Biochemist: The target is a polyketide cyclase/dehydrase/lipid transport protein from Thiohalophilus: MVACLCPAALHAGEILHSQVRRDGDHFLIHLQMQIDVPTNAVYRQLTDYDQLHRLSEVIVSSRVIDTQGERQRVEVISEGCVLVFCRRVTQVQIATSLGQGYIRLIDDPQQSDFHSGRTLWHIAPAGHGTRVTLSADLQPRFWVPPLIGTAIFKHKLLNESTTLINNLEQRAPDVP

The starting binder is a nanobody: EVQLVESGGGLVQAGGSLRLSCVASGIILDDFVFAWYRQPPGNERDWVATIFGSLTFYADSVKGRFTVSRDNAKNTLYLQMNSLEPEDTATYYCWDVDNKIWGQGTLVTVSS

The two are predicted to dock like this:
């Protein structure tokens, strides 16, 4: 017998909010998700920087290339296509676990396809699962069409967010 | 070592506004993460808002009513609280996420 009395009891994660805005050549991203996975399992999967490709369909490779204390230098190579245009993006970031569910990522402009990048994750318990908030300010080195570029990024963000939620929920039993 | 001092709390009627300040004894940088928390009487500290460079985000309960900002030249963080409700009554703390340092708190009381 199955009783579903409440939408929150539907157990599937969901995107609560997503926004992509363009400010000059900066893209401001805000994403909020509810994930039906215990907070520690979400945190461990999102900080397993050598295995991020397992959470994404666009990440070709991810790896830690250097570690100094609480800082890890992480290289992520992604590839995504819009119609017939495909773009490979390399992002090297200094990831710092700040405690209380905060993870800060700062792009290295010398090794990234971004002039600048700031990303903050906040991973916290909420209800029977986890609330994940992502905020980013990214300045690509590559050209983005001025009228449709924001819509393209938002579409990609929604697709990747859905994939992330599904993978985090499917892989949670395998997390030690 | 950085120290944080909150001020601006007090008694205000429902629907009113207050601006809280958090002055840091050291230089604050855009790459540092700061947050506001509040502790209602008899309860645990709840997250309110976070600021990181130009990025800000808020708890659902305060979104649209509260605004966090910073003035790096004055080493000061602000929390502008509008449309206050009795449920906003709490001691408000600023928190330096990078250095793991709490301020001592400032009490806000919202009367009906």
């Amino acid at each position: 017998m199955v009783a579903c009395l409440c939408p929150a009891a539907l157990h599937a994660g969901e995107i609560l909010h997503s926004q992509v805005r363009r400010d000059g050549d900066h893209f401001l991203i805000h994403l909020q998700m509810q994930i039906d996975v215990p907070t520690n399992a979400v945190y461990r999967q999102l900080t397993d920087y050598d295995q991020l490709h397992r959470l994404s369909e666009v990440i070709v490779s991810s790896r830690v290339i250097d570690t100094q204390g609480e800082r890890q230098r992480v290289e992520v190579i992604s590839e995504g296509c819009v119609l017939v245009f495909c773009r490979r993006v390399t992002q090297v970031q200094i990831a710092t676990s700040l405690g209380q569910g905060y993870i800060r990522l700062i792009d290295d402009p010398q090794q990234s396809d971004f002039h600048s990048g700031r990303t903050l994750w906040h991973i916290a318990p909420a209800g029977h699962g986890t609330r994940v908030t992502l905020s980013a300010d990214l300045q690509p080195r590559f050209w983005v069409p001025p009228l449709i570029g924001t819509a393209i990024f938002k579409h990609k963000l929604l697709n990747e967010s859905t994939t992330l939620i599904n993978n985090l929920e499917q892989r949670a039993p395998d997390v030690p | 070592e950085v120290q944080l001092v909150e001020s601006g709390g007090g008694l205000v009627q429902a629907g009113g506004s207050l601006r809280l300040s958090c002055v840091a004894s050291g230089i604050i940088l855009d790459d540092f993460v700061f947050a506001w928390y509040r502790q209602p009487p008899g309860n645990e500290r709840d997250w309110v808002a976070t600021i990181f460079g130009s990025l800000t985000f808020y708890a659902d309960s305060v979104k649209g009513r509260f605004t966090v900002s910073r003035d790096n030249a004055k080493n000061t963080l602000y929390l502008q609280m509008n449309s206050l409700e009795p449920e906003d009554t709490a001691t408000y703390y600023c928190w330096d996420v990078d250095n793991k340092i709490w301020g001592q708190g400032t009490l806000v009381t919202v009367s009906s």

Where does it sit?

Structural biologist: Across the target's strands, covering L98, Y102 and L120, near R104 and R118. These structures and binding outcomes are predictions, with no measurements behind them. Numbering is sequential along each chain; substitutions are always the binder's, and the residues they contact are the target's.

Biochemist: Binder T50 hydrogen-bonds to Y102, F57 contacts H30, L120, H122, T133 and S135, and K100 bonds to L98's backbone. Does T50D+F57Y+K100Y improve binding?

Structural biologist: No, predicted binding worsens. D50 retains the Y102 bond, but Y57 touches only H30 and T133, and Y100 has no steady partner. Those losses may explain it.

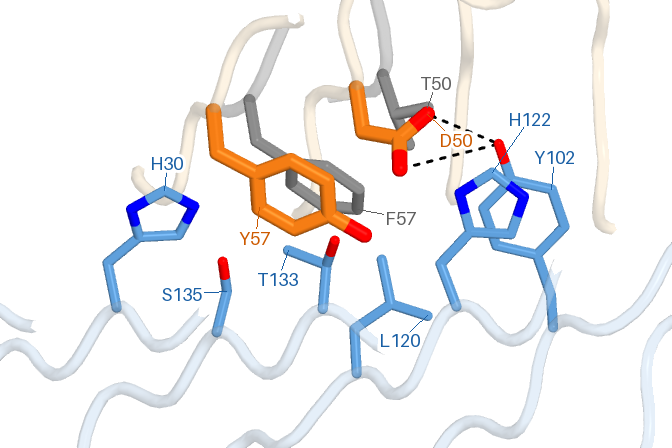
F57Y and T50D, old side chains gray and new orange, with target H30, Y102 and T133 in blue. Here and below, any dashes link polar atoms that lie close in one sampled model; the text follows the consensus of the predictions, so the two can differ.

Biochemist: V33 in CDR1 touches L98, Y102 and L120; L55 in CDR2 touches S135, A136 and D137. Is V33M+L55H a poorer binder than the parent?

Structural biologist: Yes, predicted to be far poorer, with no reliable placement. Longer methionine may crowd the interface, or polar histidine may replace leucine badly.

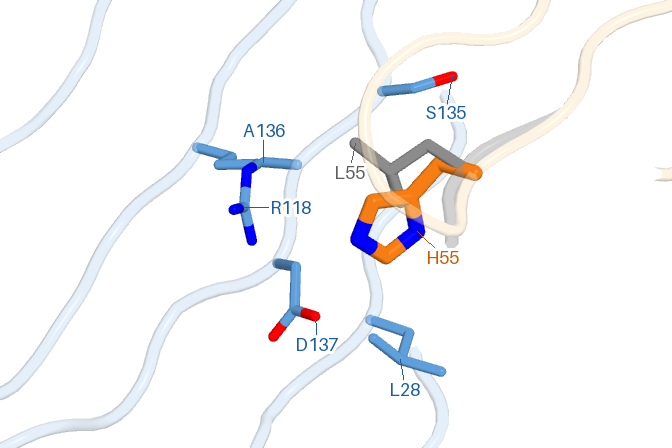
L55H overlaid on the parent's pose, near target S135, A136 and D137.

Biochemist: At the same positions, V33W+L55W: keep, cut or indifferent?

Structural biologist: Cut; modelled binding falls sharply, and docking is uncertain. Two tryptophans may be too bulky here.

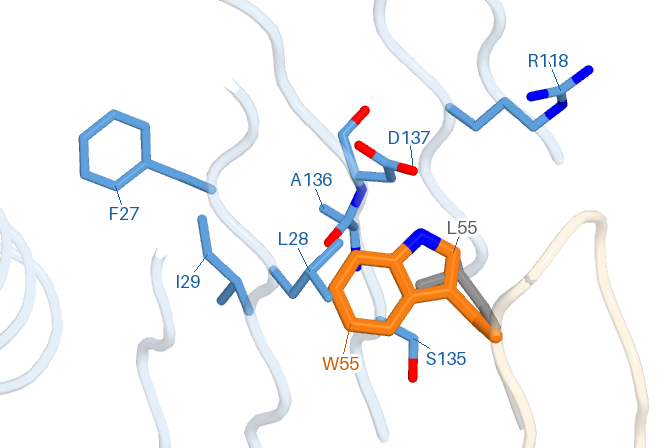
L55W overlaid on the parent's pose, near target L28, I29 and S135.

Biochemist: D31 bonds to R104 through a backbone contact and salt-bridges R118, while F32 grazes R104. Does D31R+F32R bind better?

Structural biologist: No, predicted binding stays about the same. Both R104 contacts survive, and binder D30 takes over the R118 salt bridge, perhaps offsetting the charge reversal. The parent stays.

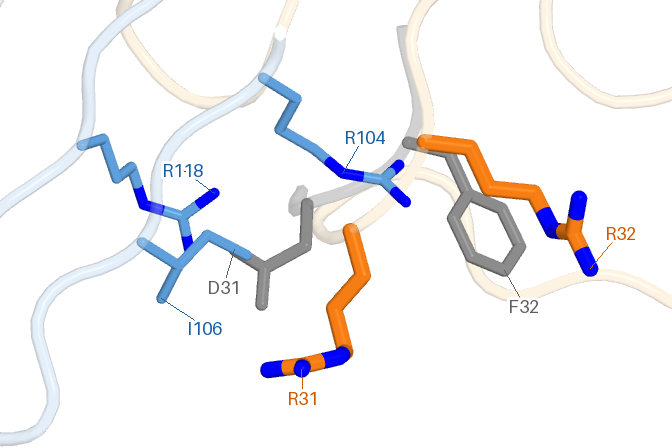
D31R and F32R beside target R104, I106 and R118.

Biochemist: F52 in CDR2 lies against R104, I106, R118, T119 and L120. Is D31W+V33F+F52Q poorer?

Structural biologist: Yes, much poorer by prediction, without a dependable pose. Losing that ring or adding bulk in CDR1 could be responsible.

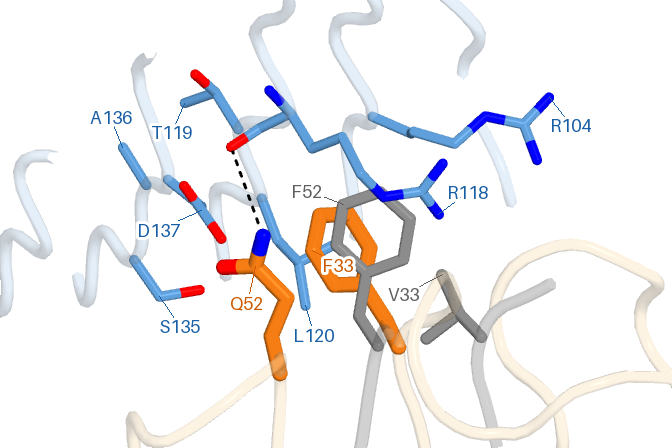
F52Q and V33F with target R104, R118 and L120.

Biochemist: F32V+T50R+F52V changes residues facing R104, Y102 and L120. Your call?

Structural biologist: Cut; expected binding drops steeply, and no clear pose emerges. Arginine may not fit beside target Y102, and valine offers less surface than phenylalanine.

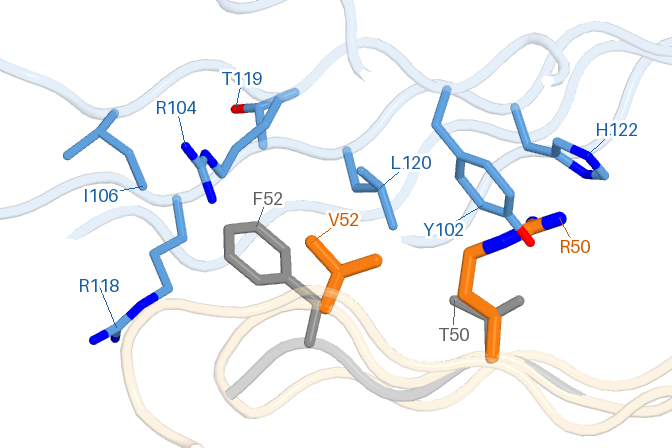
F52V and T50R overlaid on the parent's pose, near target Y102, R118 and L120.

Biochemist: F52Q+L55Q+F57G replaces three CDR2 residues covering target L120, S135 and their neighbors. Does binding rise?

Structural biologist: No, it is predicted to fall heavily, leaving the placement unresolved. Too much hydrophobic surface is probably gone.

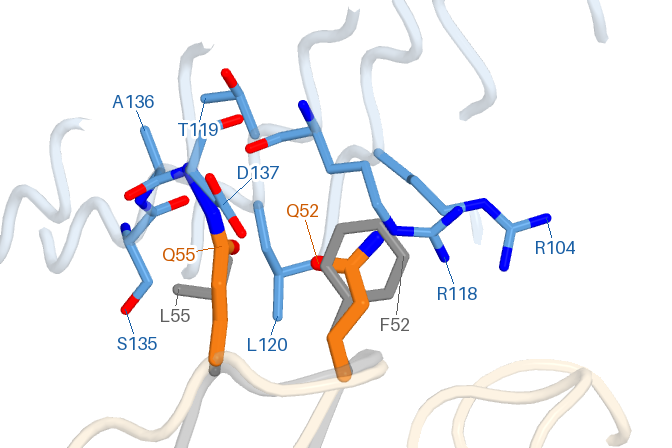
L55Q and F52Q with target R118, L120 and S135.

Biochemist: D31E+V33L+F52L retains an acid at the R118 contact and hydrophobic residues at L120. Is it poorer?

Structural biologist: Yes, computed to be far poorer, with no trustworthy pose. Shape may matter as much as chemical class.

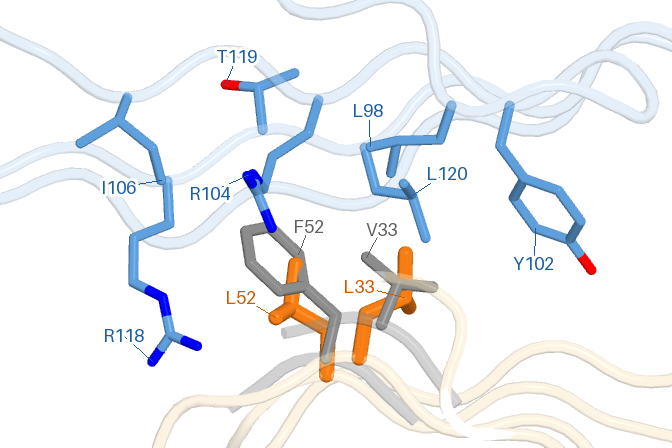
F52L and V33L with target L98, Y102 and L120.

Biochemist: D30 brushes R118, F57 spans the H30 and H122 patch, and V97 in CDR3 contacts L98 and Y102. Keep or cut D30E+F57R+V97I?

Structural biologist: Keep; predicted binding improves, making this the parent. E30 gains packing, a salt bridge and a backbone hydrogen bond with R118. I97 retains both partners, while R57 touches only H30. Glutamate's extra reach may help, though its effect isn't isolated.

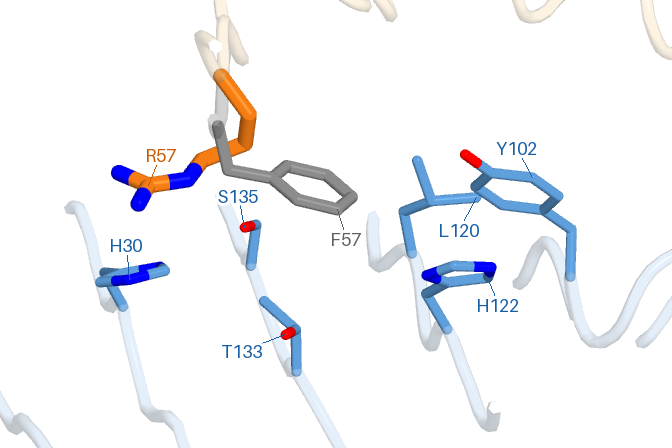
F57R with target H30, H122 and T133.

Biochemist: F52M+L55F+I97E alters the contacts with L120, S135 and L98. Does it bind better?

Structural biologist: No, modelled binding is much worse, with no settled pose. Placing a charge against target L98 could be costly, as could losing binder F52.

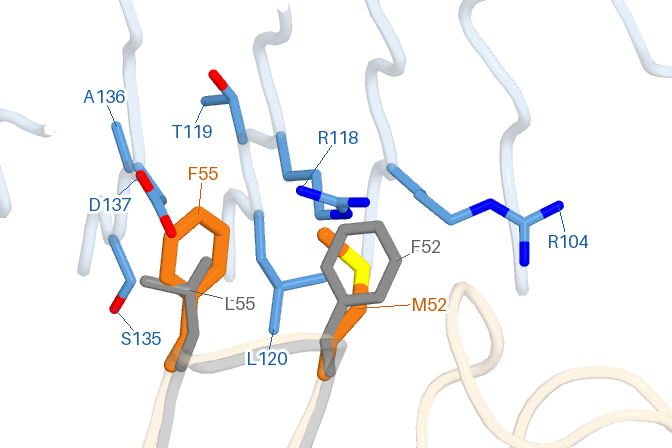
F52M and L55F with target R118, L120 and S135.

Biochemist: L55 rests on S135 through D137, R57 on H30, and K100 bonds to L98's backbone. Is L55F+R57Y+K100R poorer?

Structural biologist: No, it is a better predicted binder and becomes the parent. F55 covers L28, I29, H30, S135 and A136. Y57 contacts H30 and T133 and hydrogen-bonds to H122. R100 salt-bridges E70, bonds to S97's backbone and touches L98. Broader ring packing and new polar bonds plausibly both contribute.

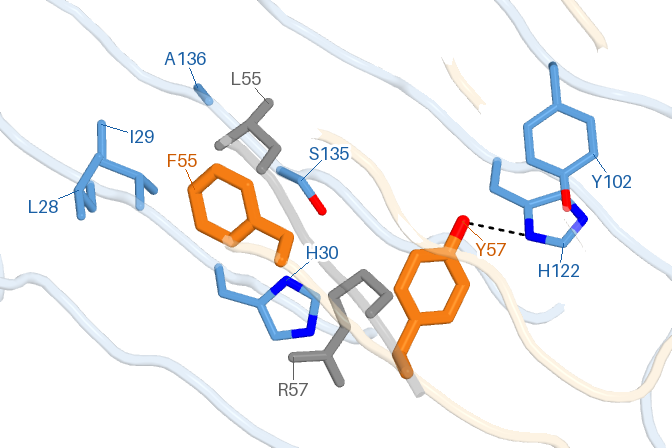
L55F and R57Y with target L28, H30 and H122.

Biochemist: F32 grazes R104, F52 now touches R118, T119, L120 and S135, and Y57 bonds to H122. Your call on F32H+F52M+Y57F?

Structural biologist: Cut; computed binding worsens greatly. H32 has no steady contact, M52 keeps the same partners, and F57 lacks the hydroxyl for bonding to H122. Binder D31 also loses its R118 salt bridge. Those polar losses may contribute.

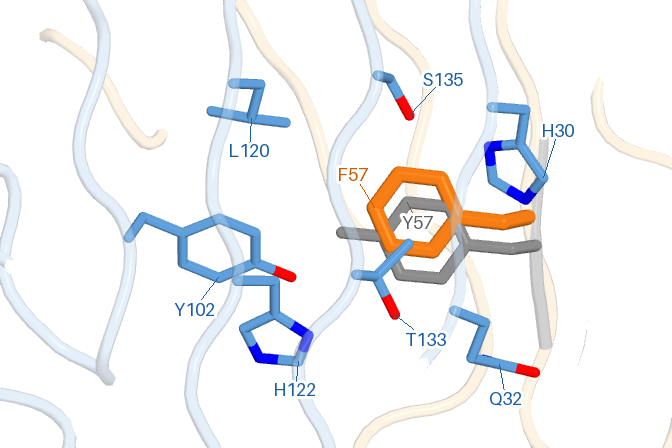
Y57F with target H30, L120 and H122.

Biochemist: D31 pairs with R118, F52 covers L120, and R100 engages E70, S97 and L98. Does D31G+F52L+R100K help?

Structural biologist: No, predicted binding declines. G31 only skims R118, L52 retains just S135, and K100 keeps E70 and L98 but loses S97. The smaller side chains seem to reach too little.

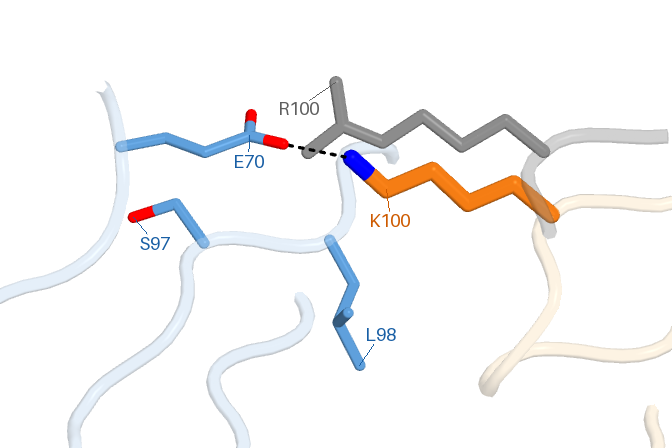
R100K with target E70, S97 and L98.

Biochemist: D31Q+F55L+R100L replaces the partners of R118 and E70, plus the ring against L28. Is it poorer?

Structural biologist: Yes, far poorer in the prediction. Q31 lacks a steady partner, L55 touches only S135, and L100 hardly reaches L98. Losing two salt bridges and the ring's packing probably adds up.

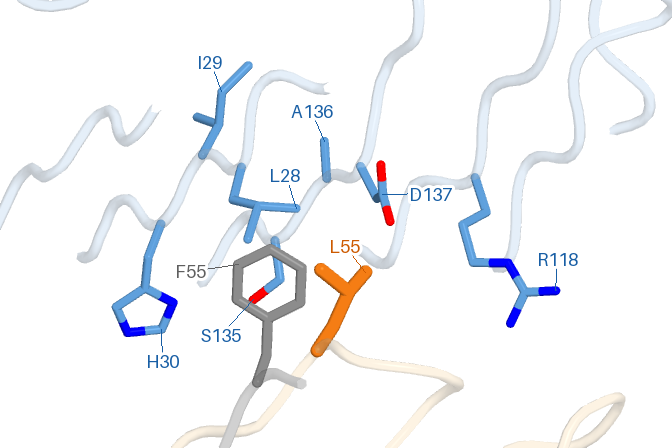
F55L with target L28, H30 and S135.

Biochemist: Binder I28 has no steady contact, and V33 touches Y102 and L120. Keep or cut I28D+V33A?

Structural biologist: Keep; expected binding improves, and this becomes the parent. D28 also lacks a steady partner, and A33 just brushes L120. Framework Y37 and W102 gain contacts with target Q100, while D31 trades its R118 salt bridge for a backbone bond and R100 loses S97. Alanine might let the binder settle differently, but the contacts don't clearly explain the gain.

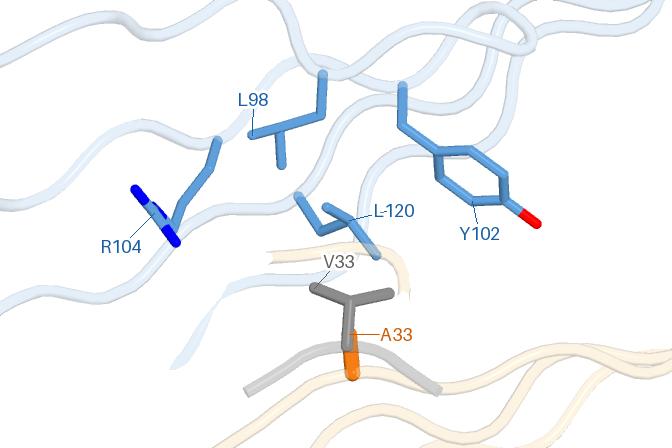
V33A with target L98, Y102 and L120.

Biochemist: F55 covers the L28 patch, Y57 bonds to H122, and R100 pairs with E70. Does F55I+Y57T+R100Y bind better?

Structural biologist: No, predicted binding is far weaker. I55 retains only S135 and A136, T57 loses H122, and Y100 bonds to S97's backbone but gives up E70. Reduced coverage and the missing charge are likely causes.

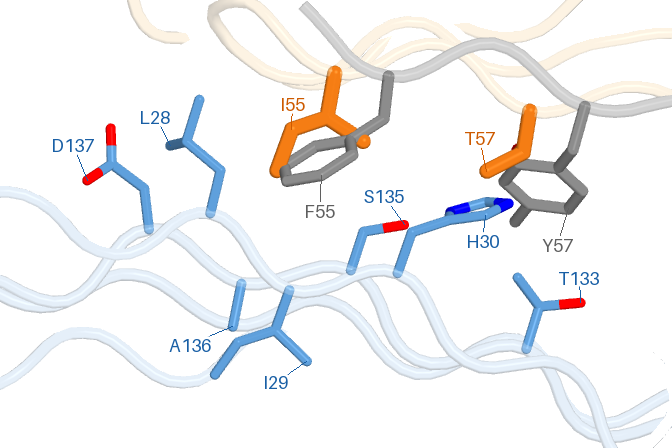
F55I and Y57T with target H30, T133 and S135.

Biochemist: F52 covers L120, Y57 bonds to H122, and I97 touches L98 and Y102. Is F52M+Y57F+I97V poorer?

Structural biologist: Yes, it is modelled as poorer. M52 keeps its partners, but F57 loses the hydrogen bond and V97 loses L98. Either loss could matter.

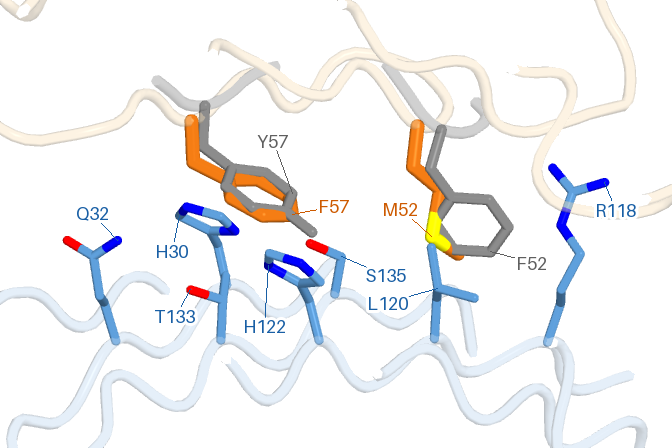
Y57F and F52M with target R118, L120 and H122.

Biochemist: Which design comes out best?

Structural biologist: The one carrying I28D+D30E+V33A+L55F+F57Y+V97I+K100R, predicted to bind far better than the start, with a confidently modelled interface: EVQLVESGGGLVQAGGSLRLSCVASGIDLEDFAFAWYRQPPGNERDWVATIFGSFTYYADSVKGRFTVSRDNAKNTLYLQMNSLEPEDTATYYCWDIDNRIWGQGTLVTVSS

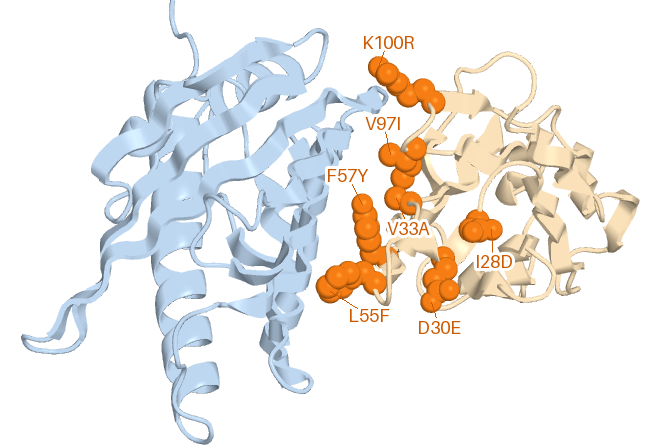
The final complex, target pale blue and binder pale orange, with side chains changed from the start as orange spheres.

Biochemist: So what does this target want?

Structural biologist: The predictions favor three aromatic CDR2 residues: F52 against R118 through L120, F55 across L28 through H30, and Y57 hydrogen-bonding to H122. In CDR3, they favor hydrophobic I97 against L98 and Y102, and positive R100 beside E70. The best design also retains hydrogen bonds from W47 and T50 to target Y102, salt bridges from D60 to target R131 and D98 to target R104, and Y37, W95 and W102 around target Q100.

They argue for keeping binder position 33 small and preserving F52, since every variant enlarging the former or replacing the latter fares worse. Charges at binder positions 50 and 97 also look worth avoiding. Because the substitutions all come in combinations, each single-position preference remains an inference.